The target is a YhcG N-terminal domain-containing protein from the FCB group of bacteria.

Target sequence: MAKEKNIQSINNSLFNELSQLIQQSQSQFVIQANSSLTTLFWHIGTRINKEILQSKRAEYAKQIVSTVSTQLKAKYGRNFELRNLRRMMQFAEQFTDIETIIPLAKHLSWSHFVELLPLKNQEAKLFYAHAAANHALGIRDLRKQISTKTFERTDIANSQNTSNHPAIHNNFKDPYFWDFLGLPPYS

Starting binder sequence: HMTEEEREKRFRYLIKRIKELNEKFAKSGADLHKAFENGDDEKFAKNYKALAYYAEEHQKALEELASL

Predicted structure:
Amino acid sequence: MAKEKNIQSINNSLFNELSQLIQQSQSQFVIQANSSLTTLFWHIGTRINKEILQSKRAEYAKQIVSTVSTQLKAKYGRNFELRNLRRMMQFAEQFTDIETIIPLAKHLSWSHFVELLPLKNQEAKLFYAHAAANHALGIRDLRKQISTKTFERTDIANSQNTSNHPAIHNNFKDPYFWDFLGLPPYS
Amino acid sequence: HMTEEEREKRFRYLIKRIKELNEKFAKSGADLHKAFENGDDEKFAKNYKALAYYAEEHQKALEELASL
Repeated sequence: MAKEKNIQSINNSLFNELSQLIQQSQSQFVIQANSSLTTLFWHIGTRINKEILQSKRAEYAKQIVSTVSTQLKAKYGRNFELRNLRRMMQFAEQFTDIETIIPLAKHLSWSHFVELLPLKNQEAKLFYAHAAANHALGIRDLRKQISTKTFERTDIANSQNTSNHPAIHNNFKDPYFWDFLGLPPYS
Repeated sequence: HMTEEEREKRFRYLIKRIKELNEKFAKSGADLHKAFENGDDEKFAKNYKALAYYAEEHQKALEELASL
């Protein structure tokens, strides 16, 4: 009894230390992956928007986006499907300052930003982005807050004081991240 | 079946490798963005594939670590 209890206590301490090291490594990797993927998509959207603005021709705009999609999708996969390229363009148009994006991208996946794109109110967009980052909201919870109009019902100064830790390993389920790697998504 | 000494040695190796993969991923991410801005298609493709490789190796290392 006492010998087994001492062995179990030692194993629990080792397990806690190893679990902490694993969680720290996963957290650092997810931050880097989210930041890299989202920032890349922002740059791609910015570059396409700039090219279209300089041409000032609508037919050229349709052609260049379609051409870029076909070439990038063939080489790099489904993340560069036409619909997602258009989302990158919207993203860069709606978030013109990369310095706003960098801190959010450490906690949000591309899917989170995709959910924010339809919002027309910029203050609401930032409110939901910060709420999702601060409370480690998954996509379902973010959609629920948007659909129930939490921004409109909440005193903005106090709405973000929930003490949830970020669920960083949950971002490994993001389909755009797995498409980026060329791996099948987790179910 | 591994000895306790072999298992501990493997744990230390995997933690070190995961740290190295994190560093390489970050560098290739920065190089990818720089290559995109410069229009360097060769460096862009190289770093895009490198990011995928480092992420896959990171996942394999985590899976092995969990199995020890």

All structures described here are computed, and every gain, loss or unchanged result is likewise a prediction rather than a measurement.

The first variant makes the change A45D in the binder's second helix. The starting design, which serves as the baseline, cannot be placed reliably on the target, so A45 has no contacts to describe. Predicted binding with A45D improves. The aspartate forms a salt bridge with target K75 and a hydrogen bond to target Y76. A carboxylate can pair with both a charged amine and a hydroxyl, which alanine cannot do, and this probably helps settle the binder in one position. A45D enters the baseline.

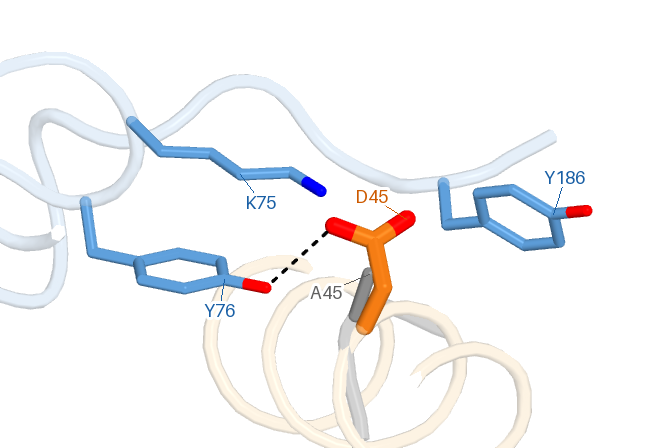
The change A45D near target K75, Y76 and Y186, with the old side chain in gray, the new one in orange and target residues in blue. Only one of the repeated predictions is pictured each time, with dashes for its possible hydrogen bonds; only those that persist from model to model count as bonds in the text.

One turn along the same helix, K49R replaces a lysine that rests against target Y186. Introducing K49R is expected to leave binding about where it is. The arginine only grazes target K75 and Y76. Both side chains are long and positively charged, and the exchange suggests that the lysine's contact with Y186 contributes little. The baseline keeps K49.

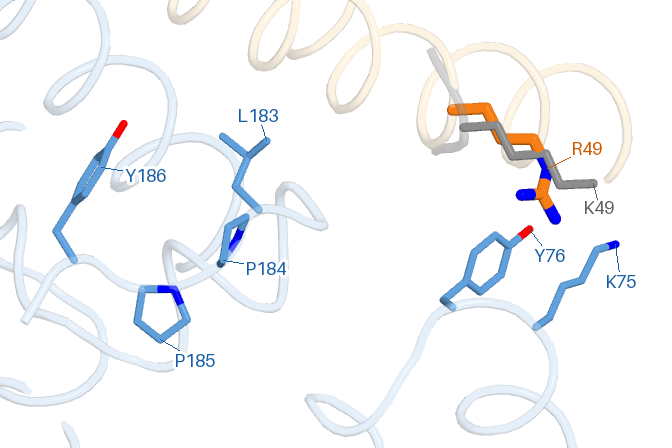
The change K49R with target K75, Y76 and the stretch from L183 to Y186.

In the binder's first helix, H33K replaces a histidine that hydrogen-bonds to the backbone of target S36 and packs against target S36, T39 and L40. The computed outcome of H33K for engagement of the target is a large loss. The model no longer settles on a dependable arrangement of the two proteins. A long, flexible, charged side chain is probably a poor fit for a site where the partner is the backbone of a nearby helix. H33 stays.

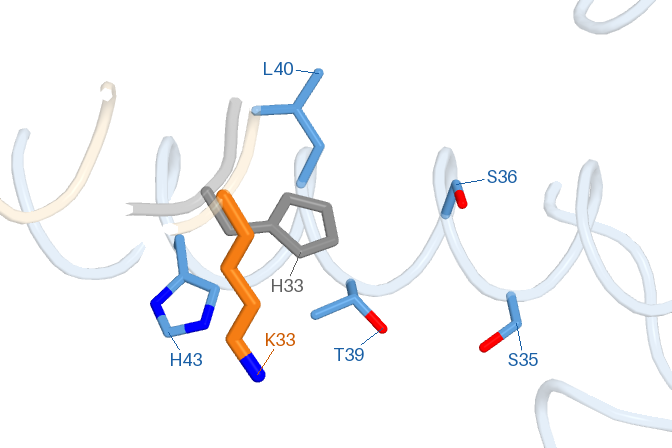
The change H33K beside target S36, T39, L40 and H43.

The change F25M, also in the first helix, alters a phenylalanine that lies against target F29, Q32, A33 and F180. With F25M, the modelled complex seems more loosely bound, and the binder's position becomes uncertain. Methionine is hydrophobic too, but it lacks the flat, rigid ring that likely suits a patch containing two target phenylalanines. The baseline retains F25.

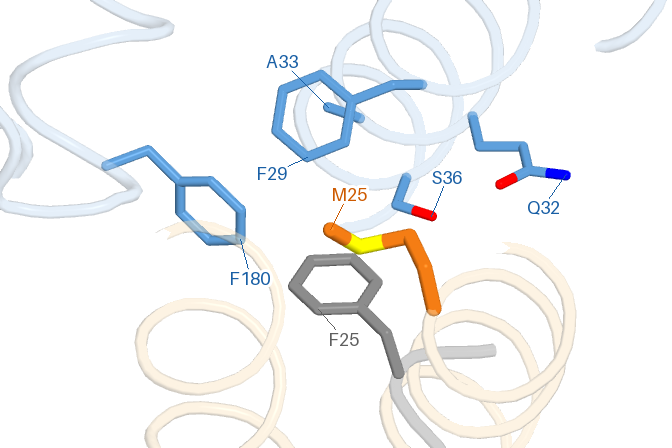
The change F25M among target F29, Q32, A33, S36 and F180.

The variant H33N returns to the binder histidine that contacts target S36, T39 and L40. Judged against the baseline, H33N confers improved predicted binding. The asparagine hydrogen-bonds to the backbone of both S36 and L40 on the target, while still packing against T39 and L40. Its short, neutral amide can donate and accept hydrogen bonds. Taken with the lysine result, this suggests that the site prefers a compact polar group able to meet the target helix closely. H33N is carried forward.

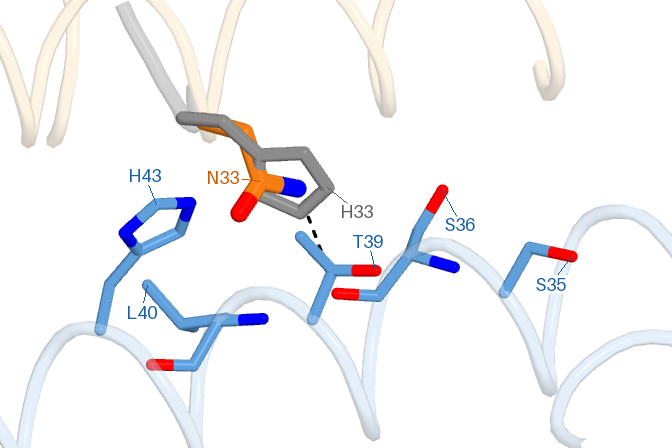
The change H33N beside target S36, T39, L40 and H43.

The variant N22D+E37D alters two positions in the first helix. Binder N22 hydrogen-bonds to target S25 and packs against target F29, while binder E37 leans on target H43. The resulting design is predicted to be a much looser binder than the baseline. D22 makes only glancing contact with target S25, F29 and Q32, and D37 just brushes target H43 and R47. Elsewhere, the backbone of binder F36 gains a hydrogen bond to R47, but binder N33 loses its bond to the backbone of target S36. The helix may have shifted, although this variant alone cannot show which change is responsible. Neither is kept.

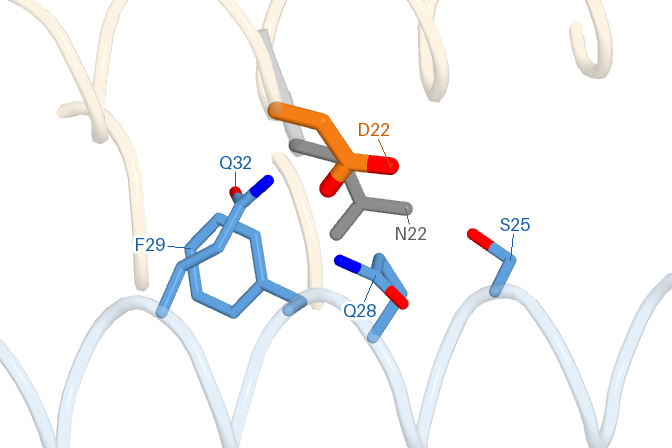
The change N22D, from N22D+E37D, with target S25, Q28, F29 and Q32.

In the second helix, D45A+E56S restores the original alanine at one position and shortens a glutamate at another. In the current baseline, D45 hydrogen-bonds to target Y76 and E56 packs against target L183. Computed binding with D45A+E56S worsens sharply. A45 scarcely reaches target K75 and Y76, and S56 has no consistent contact with the target. The loss agrees with the earlier benefit of aspartate at position 45, but the missing contact with L183 could also matter. The baseline keeps D45 and E56.

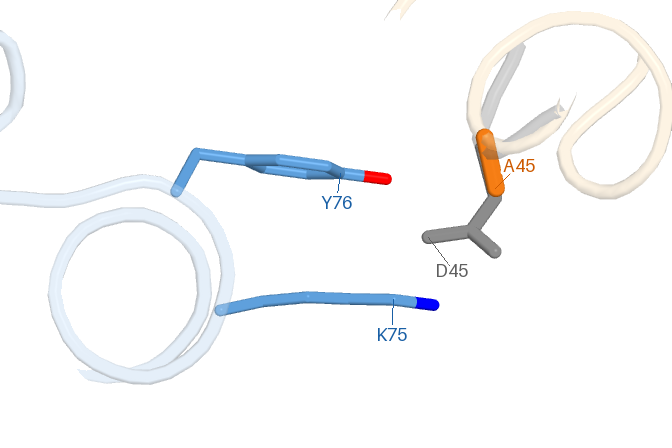
The change D45A, from D45A+E56S, next to target K75 and Y76.

The change Y48F removes the hydroxyl from a second-helix tyrosine that packs against target Y76, F80 and F180. Introducing Y48F leaves predicted binding essentially intact. The phenylalanine still meets Y76 and F180, though not F80, and binder I15 picks up a contact with target L21. In these aromatic surroundings the ring appears to matter more than the hydroxyl. With no clear gain, Y48 remains.

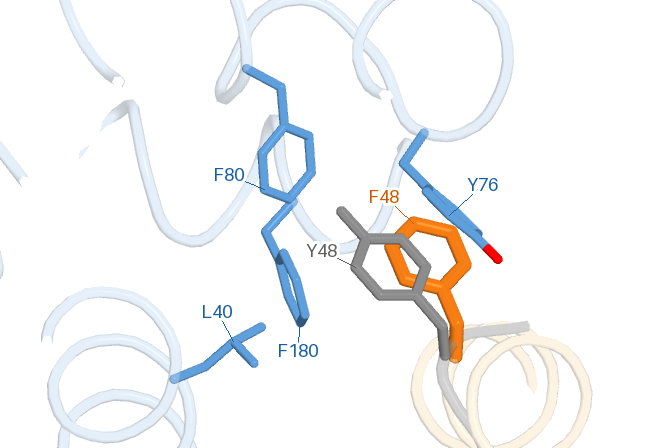
The change Y48F among target L40, Y76, F80 and F180.

One turn earlier in that helix, F44W enlarges a phenylalanine that contacts target L40 and Y76. The predicted outcome of F44W is a severe loss of engagement, and no trustworthy model of the complex emerges. Tryptophan's double ring may be too bulky to sit between these residues without pushing the binder away. F44 is retained.

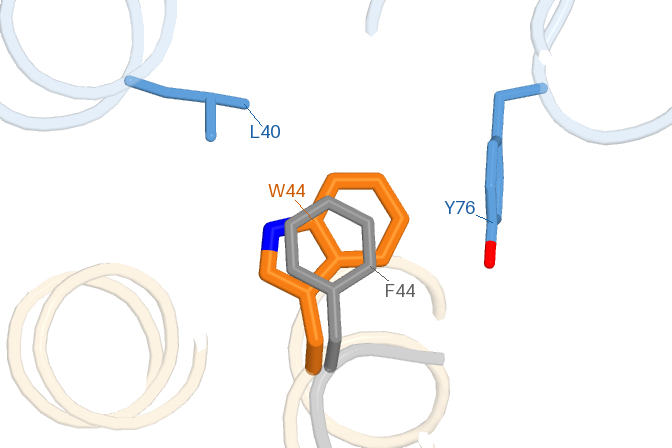
The change F44W with target L40 and Y76.

Back in the first helix, F36Y adds a hydroxyl to a phenylalanine that nestles against target L40, H43, I44 and R47. With F36Y, the modelled complex seems far more loosely bound. The binder no longer has a well-defined placement. The hydroxyl may crowd the site, or it may be buried near the nonpolar L40 and I44 without a hydrogen-bonding partner. The baseline keeps F36.

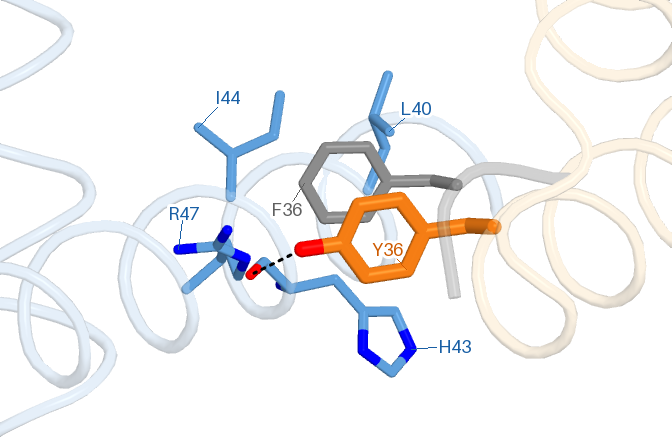
The change F36Y against target L40, H43, I44 and R47.

The variant F36N puts a small polar side chain in place of the same ring, the one contacting target L40, H43, I44 and R47. Judged against the baseline, F36N confers greatly diminished binding in the prediction, again without a reliable placement. Asparagine offers little nonpolar surface to cover the leucine and isoleucine. Since a larger and a smaller replacement both fare badly, and both add polarity, the site seems to need a hydrophobic group of about phenylalanine's size. F36 stays.

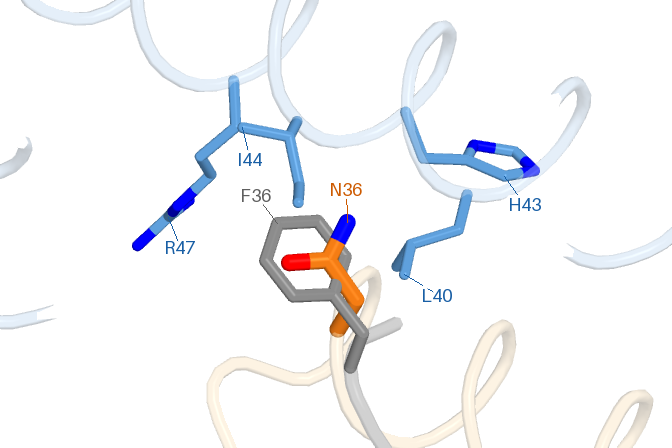
The change F36N against target L40, H43, I44 and R47.

Next, E37D is evaluated by itself, shortening the binder glutamate that packs against target H43. The resulting design is expected to bind much more loosely than the baseline. The aspartate still packs against H43 and even hydrogen-bonds to it, but binder N33 loses its bond to the backbone of target S36, just as in N22D+E37D. Reaching H43 with a shorter side chain may draw the helix out of position, so a new hydrogen bond need not be a net gain. This change could account for the earlier pair's loss, which leaves the effect of N22D unknown. E37 is kept.

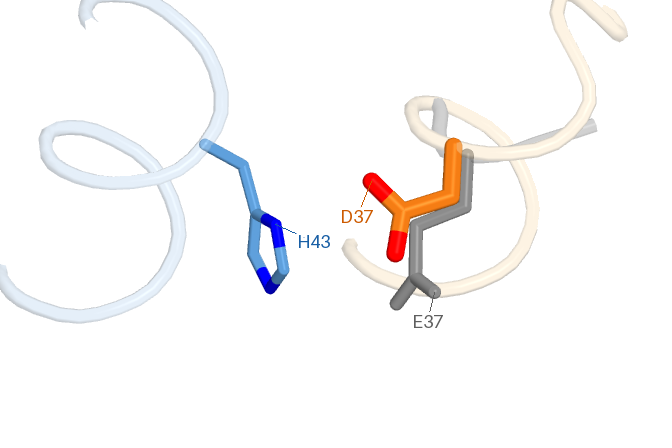
The change E37D next to target H43.

The change E37Y replaces that same glutamate, which rests on target H43, with an uncharged aromatic residue. Predicted binding with E37Y worsens. The tyrosine finds no lasting contact with the target. Along with the aspartate result, this suggests that the position benefits from glutamate's combination of reach, flexibility and charge. The baseline again keeps E37.

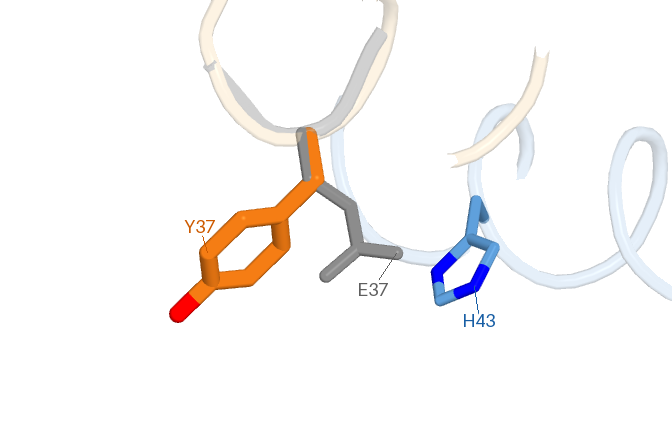
The change E37Y next to target H43.

Earlier in the first helix, I18A trims an isoleucine that only skims target S25. Introducing I18A is predicted to raise binding to the target. The alanine has the same marginal contact with S25, so the contacts do not explain the gain. Alanine favors helices more than the branched isoleucine does, which is one possible contribution. I18A joins the baseline.

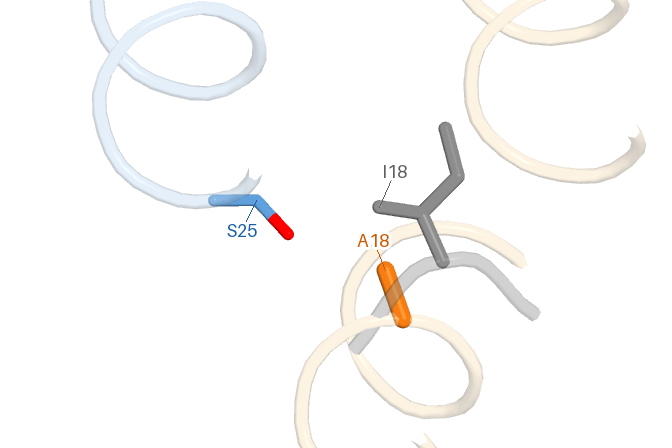
The change I18A near target S25.

The variant F11L+L51F makes one change in each helix. Binder F11 packs against target L18, and binder L51 against target F180. The computed outcome of F11L+L51F for engagement of the target is a large improvement. L11 keeps the contact with L18, while F51 spreads across target S36, F177, F180 and L181. The neighboring residues adjust as well. Binder F25 gains a contact with target F177, binder A52 meets target L181, and binder Q59 hydrogen-bonds to target Q26. In exchange, binder F25 and A55 lose touch with L181, and binder Y48 with target F80. The larger ring at position 51 plausibly fills this hydrophobic patch more completely, but neither change is tested alone, so the credit belongs to the pair. Both are carried forward.

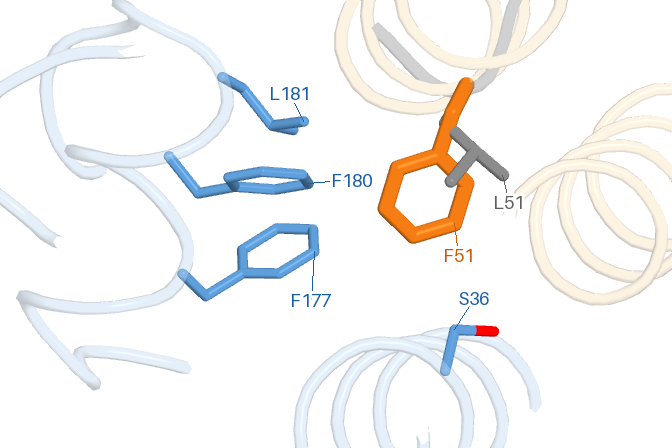
The change L51F, from F11L+L51F, among target S36, F177, F180 and L181.

The best design overall is therefore F11L+I18A+H33N+A45D+L51F. It is predicted to bind far better than the starting design, and its interface is modelled with confidence.

Final binder sequence: HMTEEEREKRLRYLIKRAKELNEKFAKSGADLNKAFENGDDEKFDKNYKAFAYYAEEHQKALEELASL

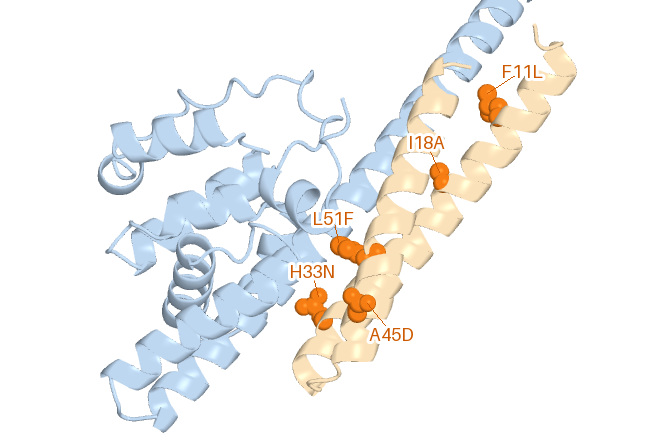
The whole final complex, with the target in pale blue, the binder in pale orange and the side chains that differ from the start as orange spheres.

Against this target, the predictions favor a core of well-fitted aromatic rings. Binder F25 and F51 cover the patch formed by target F29, F177, F180 and L181. Binder F36 and F44 both meet target L40, with F36 extending to I44 and F44 to Y76. Binder position 48 accepts either tyrosine or phenylalanine against target Y76 and F180. At the edge, L11 on target L18 is supported only together with F51, and alanine is preferred to isoleucine at binder position 18.

Around this core, the predictions favor polar side chains of particular lengths: asparagine at binder position 33 for the backbone of target S36 and L40, glutamate at 37 for target H43, and aspartate at 45 near target K75 and Y76. Binder N22 and H58 also hydrogen-bond to target S25, and binder Q59 to target Q26, though their individual value is untested. Binder position 49 tolerates lysine or arginine. The binder substitutions that the predictions advise against are methionine at 25, lysine at 33, tyrosine or asparagine at 36, aspartate or tyrosine at 37, tryptophan at 44, and the combination D45A+E56S.